Researcher: The target is a bacterial GIY-YIG domain-containing protein, with this sequence: MELSYVYILRCSDGTYYTGVASNLEKRLVDHQMGEDPKSYTAKRRPVELVWYSEFSDITIAISKEKQIKNWSKFKKEALIAGRYSDLPNLAKKKFN

The starting binder is a nanobody: QVQLQESGGGLVQAGGSLRLSCTTSGFTRSVYTMSWFRQAPGEEREFVGEIMWNSGVARYADSVKGRFTISRDNAKNTFYLQMNSLKTEDTAVYYCARSRSYGLGYSESDYDPWGQGTQVTVSS

This is the structural model for those sequences.
Amino acid sequence: MELSYVYILRCSDGTYYTGVASNLEKRLVDHQMGEDPKSYTAKRRPVELVWYSEFSDITIAISKEKQIKNWSKFKKEALIAGRYSDLPNLAKKKFN
Amino acid sequence: QVQLQESGGGLVQAGGSLRLSCTTSGFTRSVYTMSWFRQAPGEEREFVGEIMWNSGVARYADSVKGRFTISRDNAKNTFYLQMNSLKTEDTAVYYCARSRSYGLGYSESDYDPWGQGTQVTVSS
């Protein structure tokens, strides 16, 4: 079973980057090193990992990454903080 | 199989300190998070804080921020919850759990396994 990760980086300008990767540690190194100098994160280093979630199904991970990527800064901050009541598509799930 | 065991709970006076431990076995992967939760009688489990194993970066619930600190000891395979300036409202059973995410999961199934819990009682 190959695991996939959806993640959010906080960039140096206070903006957020959403990504998906099978090897999150390596992907974080790539971001910090600016391996793609034209990328959004290379121009906004240093970056900080502020959220991630593990998935066993890559198609679900890709779908979640696309969904979260299009969220406003406010929605991403709500996800990072665990304020799920502020997220219309993600009902509160923590141990009701 | 990852297995977790909490210890260090007990009775302490308000304003006091207590240190909980979560001993782990079966750690296998490069990216995972260990979380602390608590549950008072009649209440839902409440997030306390969590720490990424690989980086040591931690975050906390607002109710405990500045009073509680999470740390790890890689040599002992142990995570700690240092609780200072304890209040009576901190009375609860405290659980550690392995999280599949950093930044709270959507459901209880995002945490596996859970410890069995350790009671913390803060007297006035």

How does it sit on the target?

Modeller: The structures and binding changes here all come from prediction, with nothing measured in a lab. Residues are numbered sequentially along each chain, without an antibody scheme.

All three binder loops meet the target strand around Y52. In CDR1, V31 rests against target L24, E25 and Y52, and T33 hydrogen-bonds to that tyrosine. In CDR2, M52 lies on target L49 and Y52. In CDR3, R100 and Y102 pair backbone to backbone with target E54 and Y52, while L104 and Y106 contact target Y84. The binder's Y111 and framework F37 meet target F95.

Researcher: Is S101P, in CDR3, good or bad for predicted binding?

Modeller: Very bad. The serine sits against target S53, and with proline the binder cannot be placed with confidence. Proline restricts the backbone, so it probably disturbs the strand pairing on either side. The starting design remains the parent, the best so far and the basis for the next mutation.

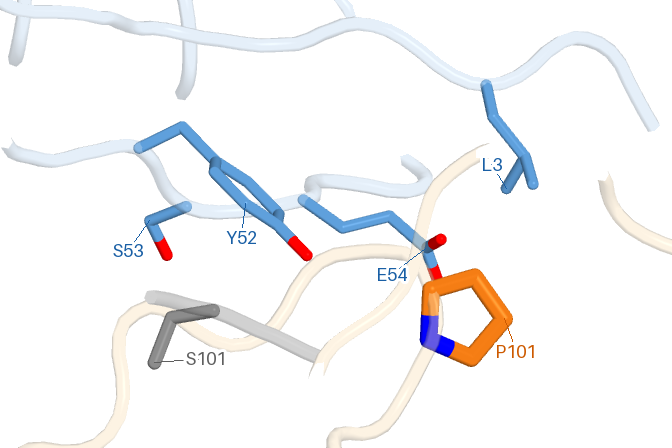
S101P laid onto the parent's pose near target S53 and E54, with the old side chain gray, the new one orange and target residues blue. These views use one predicted model apiece and draw its polar contacts as dashes; the text goes by what most predictions agree on, which may be fewer bonds.

Researcher: Up, down or flat: predicted binding after R59Y, in CDR2?

Modeller: Down. The arginine only grazes target I80 and A81, and the tyrosine design has no reliable pose. Such faint contacts do not explain the loss.

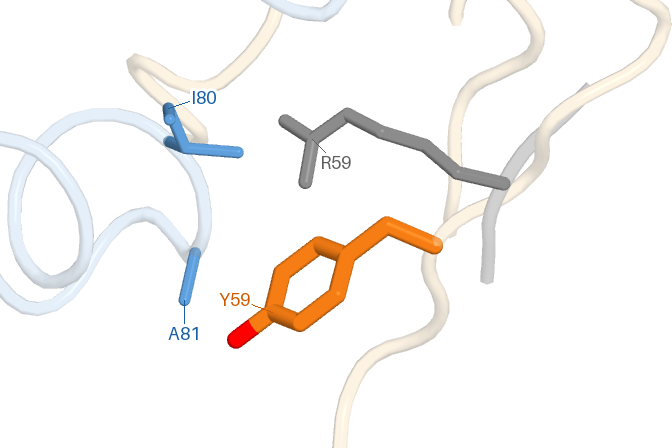
R59Y beside target I80 and A81.

Researcher: Is S107W, in CDR3, predicted to improve on the parent?

Modeller: No, it is roughly equal. The serine has no lasting contact, whereas tryptophan reaches target W51, F55 and K64 and the binder shifts. The new packing may be offset by that shift. The serine stays.

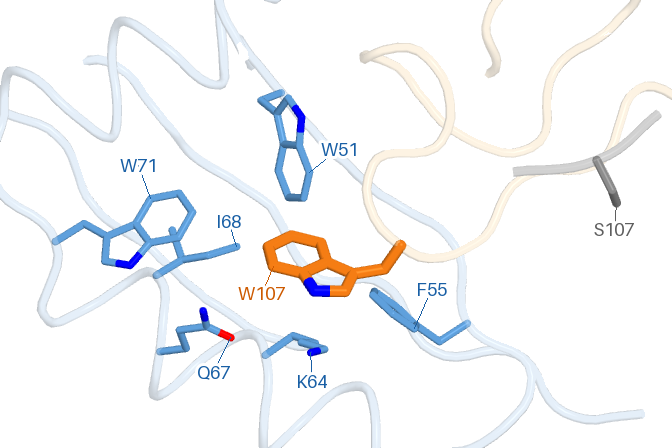
S107W near target W51, F55 and K64, with the old binder laid onto the new pose.

Researcher: Are S30T and Y32F together, in CDR1, good or bad for modelled binding?

Modeller: Neither. Position 30 goes from brushing target E25 to bonding with it through the binder's backbone, and either ring at 32 only skims target Y52. Binder M52 and S55 gain contacts with target W51 and E48, respectively. These conservative mutations bring no net benefit, and neither is kept.

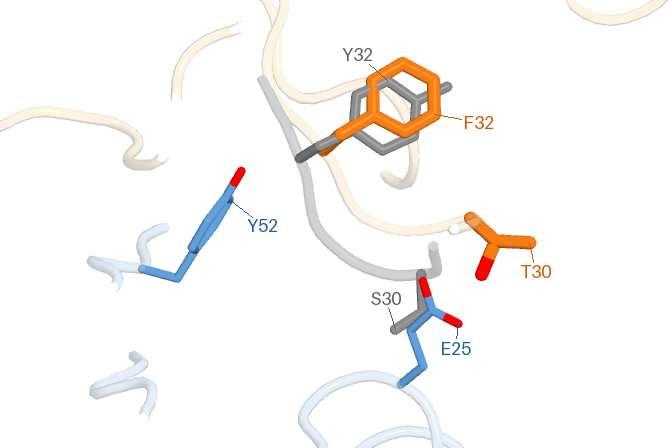
S30T and Y32F near target E25 and Y52, with the old binder laid onto the new pose.

Researcher: Does predicted binding go up, down or stay flat with N54L, in CDR2?

Modeller: Up. The asparagine hardly reaches target E25, while leucine packs against both E25 and L28 on the helix. A nonpolar side chain likely suits that leucine and the carbon stem of the glutamate. Binder S30 and S101 also gain hydrogen bonds to target E25 and S53. This design becomes the parent.

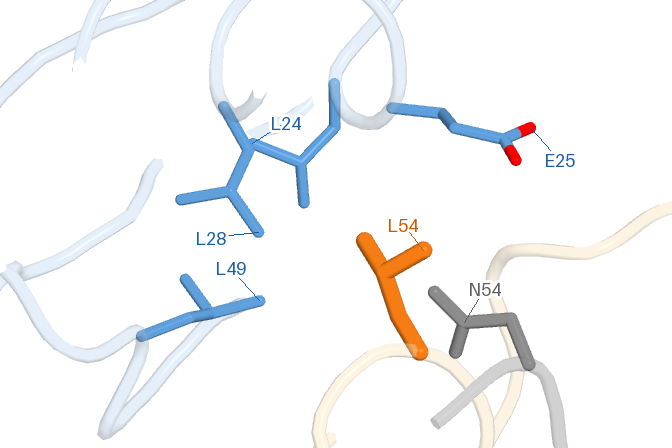
N54L among target L24, E25, L28 and L49.

Researcher: Is M52I, also in CDR2, expected to be an improvement?

Modeller: Yes, a large one. In this parent, methionine contacts target L49, V50 and Y52, and isoleucine keeps the same partners. The gains appear around it: binder V57 packs against target V50, binder Y102 against target W51, and the backbone of binder R100 bonds to target Y52. The shorter, branched side chain may seat the loops more snugly on the strand. M52I is carried forward.

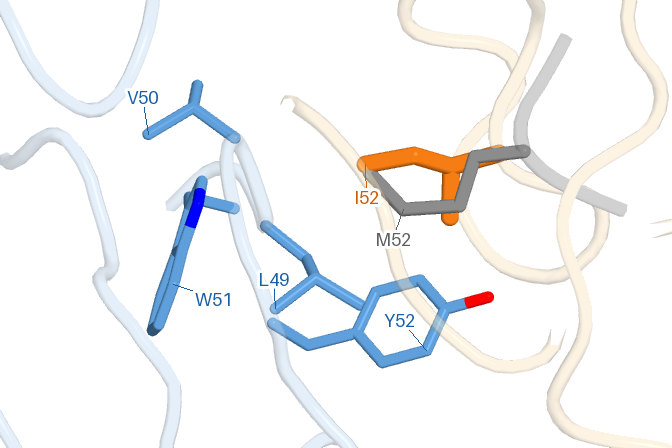
M52I against target L49, V50, W51 and Y52.

Researcher: Good or bad for predicted binding: V57L, in CDR2?

Modeller: Very bad. Valine touches target E48 and V50, and leucine keeps only V50. Binder I52 loses target V50, and binder L54 and S55 lose their hold on target L49. New packing by binder R29 and L104 does not compensate. The longer side chain may be levering CDR2 off the strand, and valine stays.

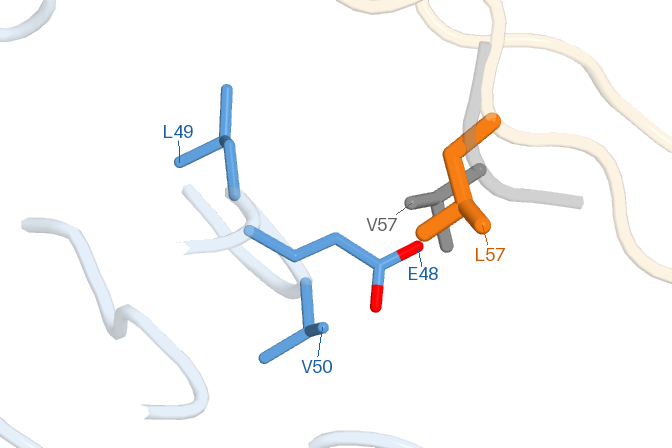
V57L beside target E48, L49 and V50.

Researcher: Up, down or flat: computed binding after S30K in CDR1 with W53R in CDR2?

Modeller: Up. Serine's hydrogen bond to target E25 gives way to a lysine that lies along the glutamate and forms a salt bridge. Neither residue at binder position 53 makes a stable contact. The charge pair is a plausible cause, but the mutations are not separated, so neither can take the credit. Both enter the parent.

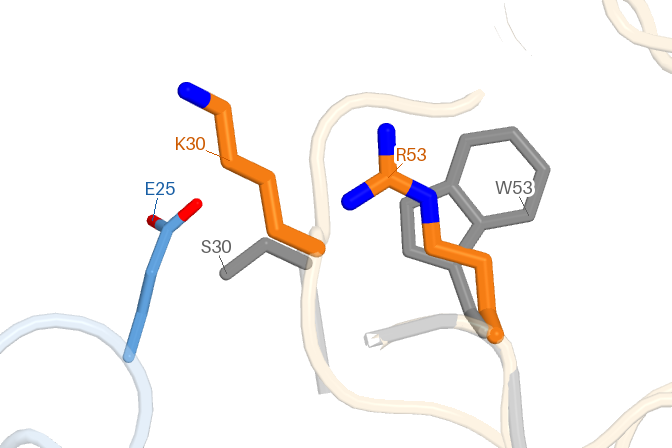
S30K and W53R with target E25.

Researcher: Is R100L, in CDR3, predicted to beat that parent?

Modeller: No, it is a step backward. Leucine still rests on target E54, but the bond from its backbone to target Y52 is gone, even as binder R59 gains contacts with target A81. The lost bond may matter, as may putting a greasy group beside an acid.

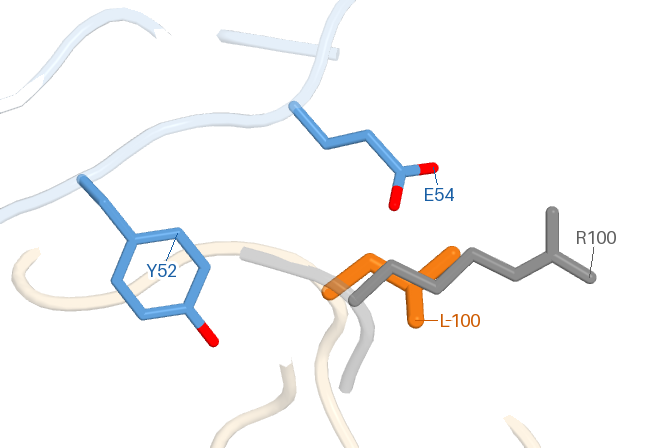
R100L near target Y52 and E54.

Researcher: Is R29K in CDR1 with Y102D in CDR3 good or bad for modelled binding?

Modeller: Very bad. Lysine keeps arginine's salt bridge to target E54 but loses its hydrogen bond to target Y5. Binder Y102 packs against target W51, Y52 and I80 and bonds to the backbones of the last two, whereas aspartate merely brushes target S53 and E54. Binder K30, R100 and L104 lose contacts too. Replacing a well-packed ring with a charge looks the likelier cause, though the pair leaves that open.

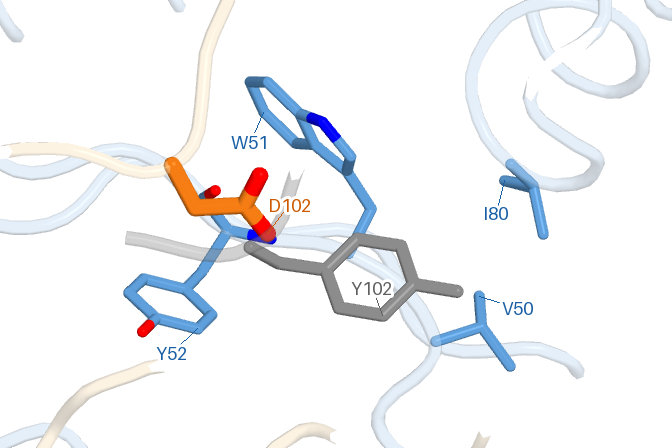
Y102D among target V50, W51, Y52 and I80.

Researcher: Is predicted binding up, down or flat after Y32P, in CDR1?

Modeller: Sharply down. In this parent, the backbone of Y32 hydrogen-bonds to target Y52, which proline scarcely touches. The salt bridge from binder R29 to target E54 also goes. Proline has no amide hydrogen and little flexibility, so it probably distorts the loop.

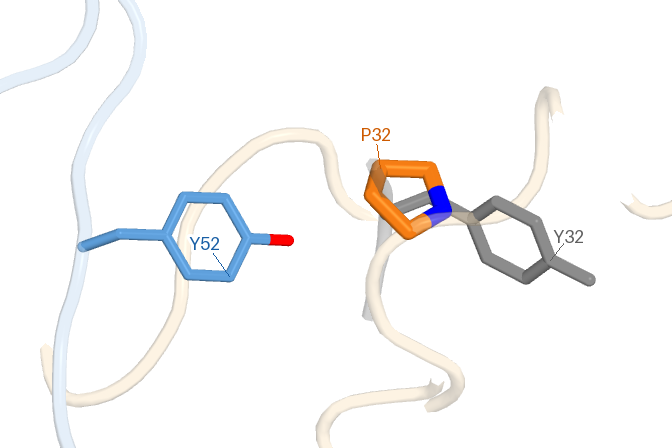
Y32P beside target Y52.

Researcher: Would R29Y in CDR1 with Y106T in CDR3 be a predicted improvement?

Modeller: No, a large step backward. Tyrosine at 29 loses both the hydrogen bond to target Y5 and the salt bridge to target E54. At 106, a ring lying on target K93 becomes a threonine that only grazes target F95, and the binder shifts. The lost charge, the lost bulk or both could be responsible.

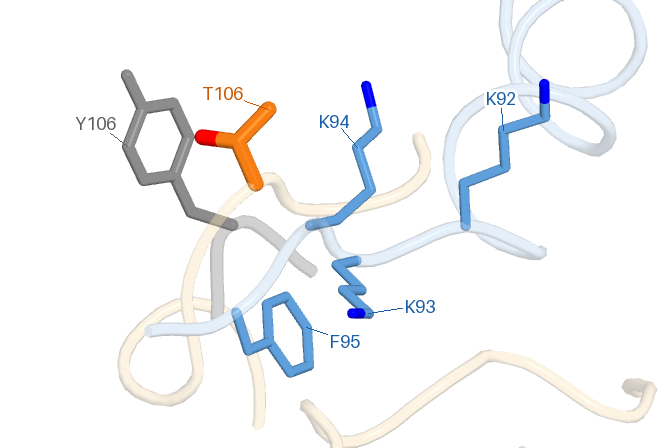
Y106T near target K92, K93, K94 and F95.

Researcher: Good or bad for computed binding: Y32V, in CDR1?

Modeller: Bad. Valine loses the backbone hydrogen bond to target Y52, although binder R29 gains packing against target L3. Phenylalanine is tolerated in the earlier pair, while valine and proline both cost something, so an aromatic residue here may help shape the loop.

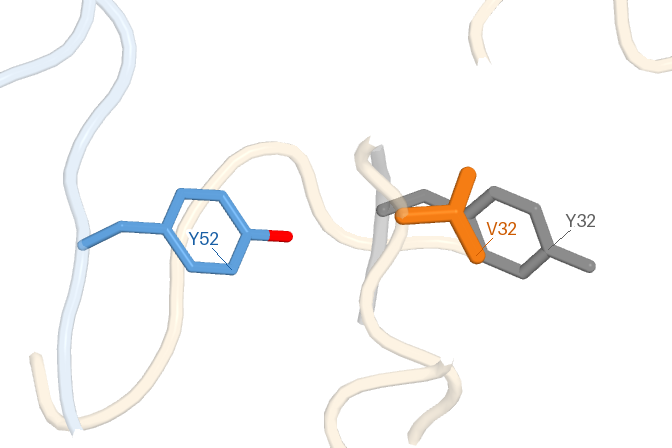
Y32V beside target Y52.

Researcher: Up, down or flat: expected binding with L104S, in CDR3?

Modeller: Flat. Leucine lies against target F95 and bonds through its backbone to target Y84, while serine only skims Y84. Those contacts appear dispensable, but with no gain the parent keeps leucine.

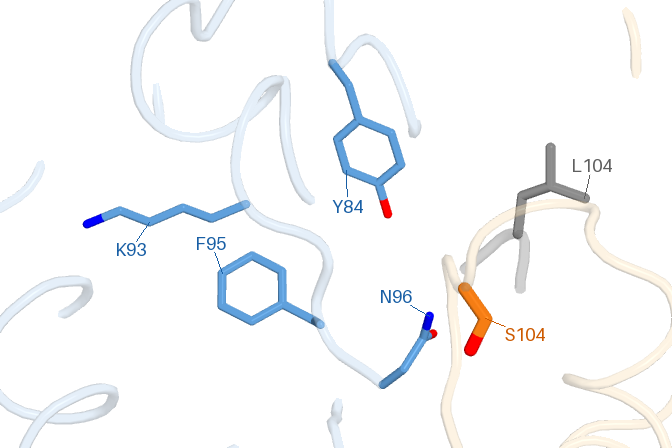
L104S near target Y84 and F95.

Researcher: Are S101R and G103N together, in CDR3, predicted to improve on the parent?

Modeller: No, they set it back. Arginine trades serine's hydrogen bond to the backbone of target E54 for packing against target S53 and F95. Where glycine hardly meets target Y84, asparagine bonds to it and to the backbones of target L79 and I80. The added bonds may not repay the lost strand contact or the crowding of two larger residues.

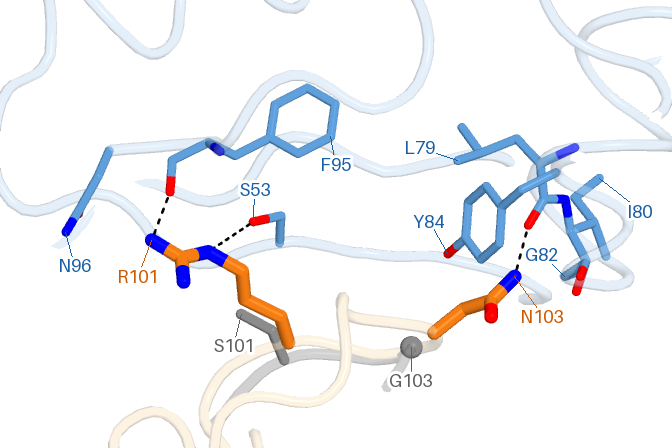
S101R and G103N among target S53, L79, I80, Y84 and F95.

Researcher: Is S55F in CDR2 with L104M in CDR3 good or bad for predicted binding?

Modeller: Bad. Phenylalanine reaches target L24, E25, L28 and L49, but gives up serine's hydrogen bond to the L49 backbone. Methionine lies on target L79 and Y84, losing leucine's backbone bond and its contact with target F95. The pose moves, and despite gains at binder R29 and R100, contacts are lost at K30, Y32 and I52. Since position 104 tolerates serine, I suspect the bulky ring at 55, but it is not isolated.

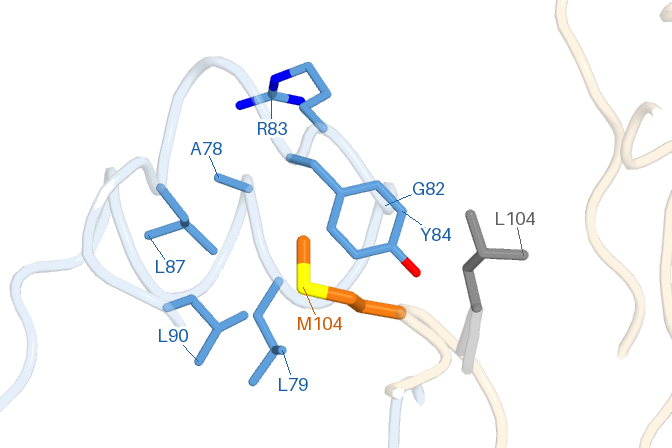
L104M near target L79 and Y84, with the old binder laid onto the new pose.

Researcher: Does modelled binding go up, down or stay flat with R100G, in CDR3?

Modeller: It stays flat. Arginine's packing on target E54 and its backbone bond to target Y52 are replaced by backbone pairing with E54. Leucine makes neither bond and fares worse, which suggests that a main-chain link matters more here than the charge. The parent is unchanged.

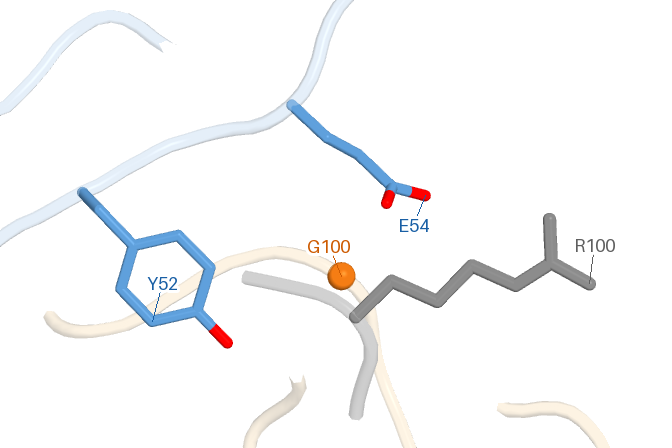
R100G near target Y52 and E54.

Researcher: Is V57R in CDR2 with L104G in CDR3 expected to be an improvement?

Modeller: No, a step backward. Arginine keeps valine's packing partners and adds a salt bridge to target E48, but comes close to the like charge of target R10. Glycine leaves only glancing contacts where leucine holds target Y84 and F95. Binder K30, I52 and L54 lose packing, while R29 and R100 gain contacts. The CDR2 losses resemble those with V57L, hinting at limited room, though L104G may contribute.

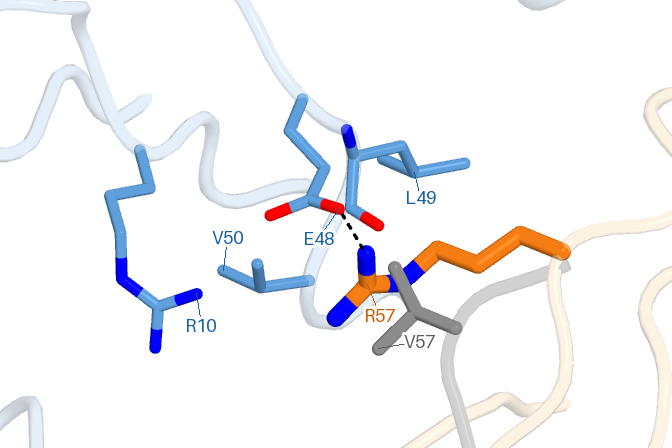
V57R near target R10, E48 and V50.

Researcher: Up, down or flat: predicted binding after L54R, in CDR2?

Modeller: Down. In this parent, leucine fits among target L24, E25, L28 and L49. Arginine keeps only L28 and forms no salt bridge with E25. CDR1 gains contacts with target E25 but loses some with target Y5 and Y52. As with asparagine, a polar side chain seems less suited to this leucine-rich patch.

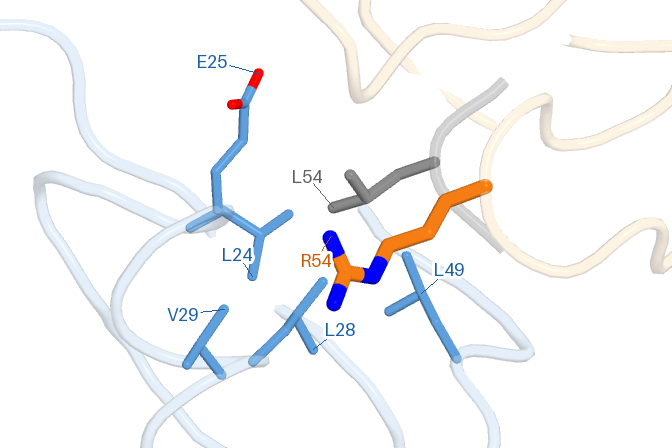
L54R among target L24, E25, L28 and L49.

Researcher: Which design comes out best overall?

Modeller: The one carrying S30K, M52I, W53R and N54L, which is predicted to bind far better than the start and has a confidently modelled interface. Its sequence is: QVQLQESGGGLVQAGGSLRLSCTTSGFTRKVYTMSWFRQAPGEEREFVGEIIRLSGVARYADSVKGRFTISRDNAKNTFYLQMNSLKTEDTAVYYCARSRSYGLGYSESDYDPWGQGTQVTVSS

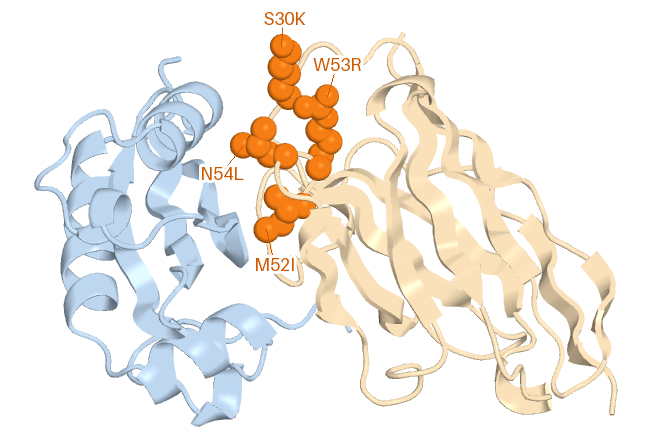
The final complex, with the target pale blue, the binder pale orange and the side chains that differ from the start as orange spheres.

Researcher: What does this target want from a binder?

Modeller: The predictions favor close nonpolar packing on the target strand from L49 to Y52 and on the neighbouring helix. The clearest cases are binder I52 and L54, with a compact valine at 57. Binder V31, T33 and Y102 all converge on target Y52, and an aromatic residue at 32 seems to support that arrangement.

Around this core, the best design places binder R29 and K30 opposite target E54 and E25, and uses small serines at 55 and 101 to bond to the target backbone. Those preferences, like the ones for tyrosine at 102 and 106, rest mostly on paired mutations and are less certain. Binder position 100 tolerates glycine but not leucine, and 104 tolerates serine.

The predictions argue against proline at binder 32 or 101, extra bulk at 57 and perhaps 55, and asparagine or arginine at 54. They also give no reward for added contacts that come at the expense of CDR2's fit on the strand.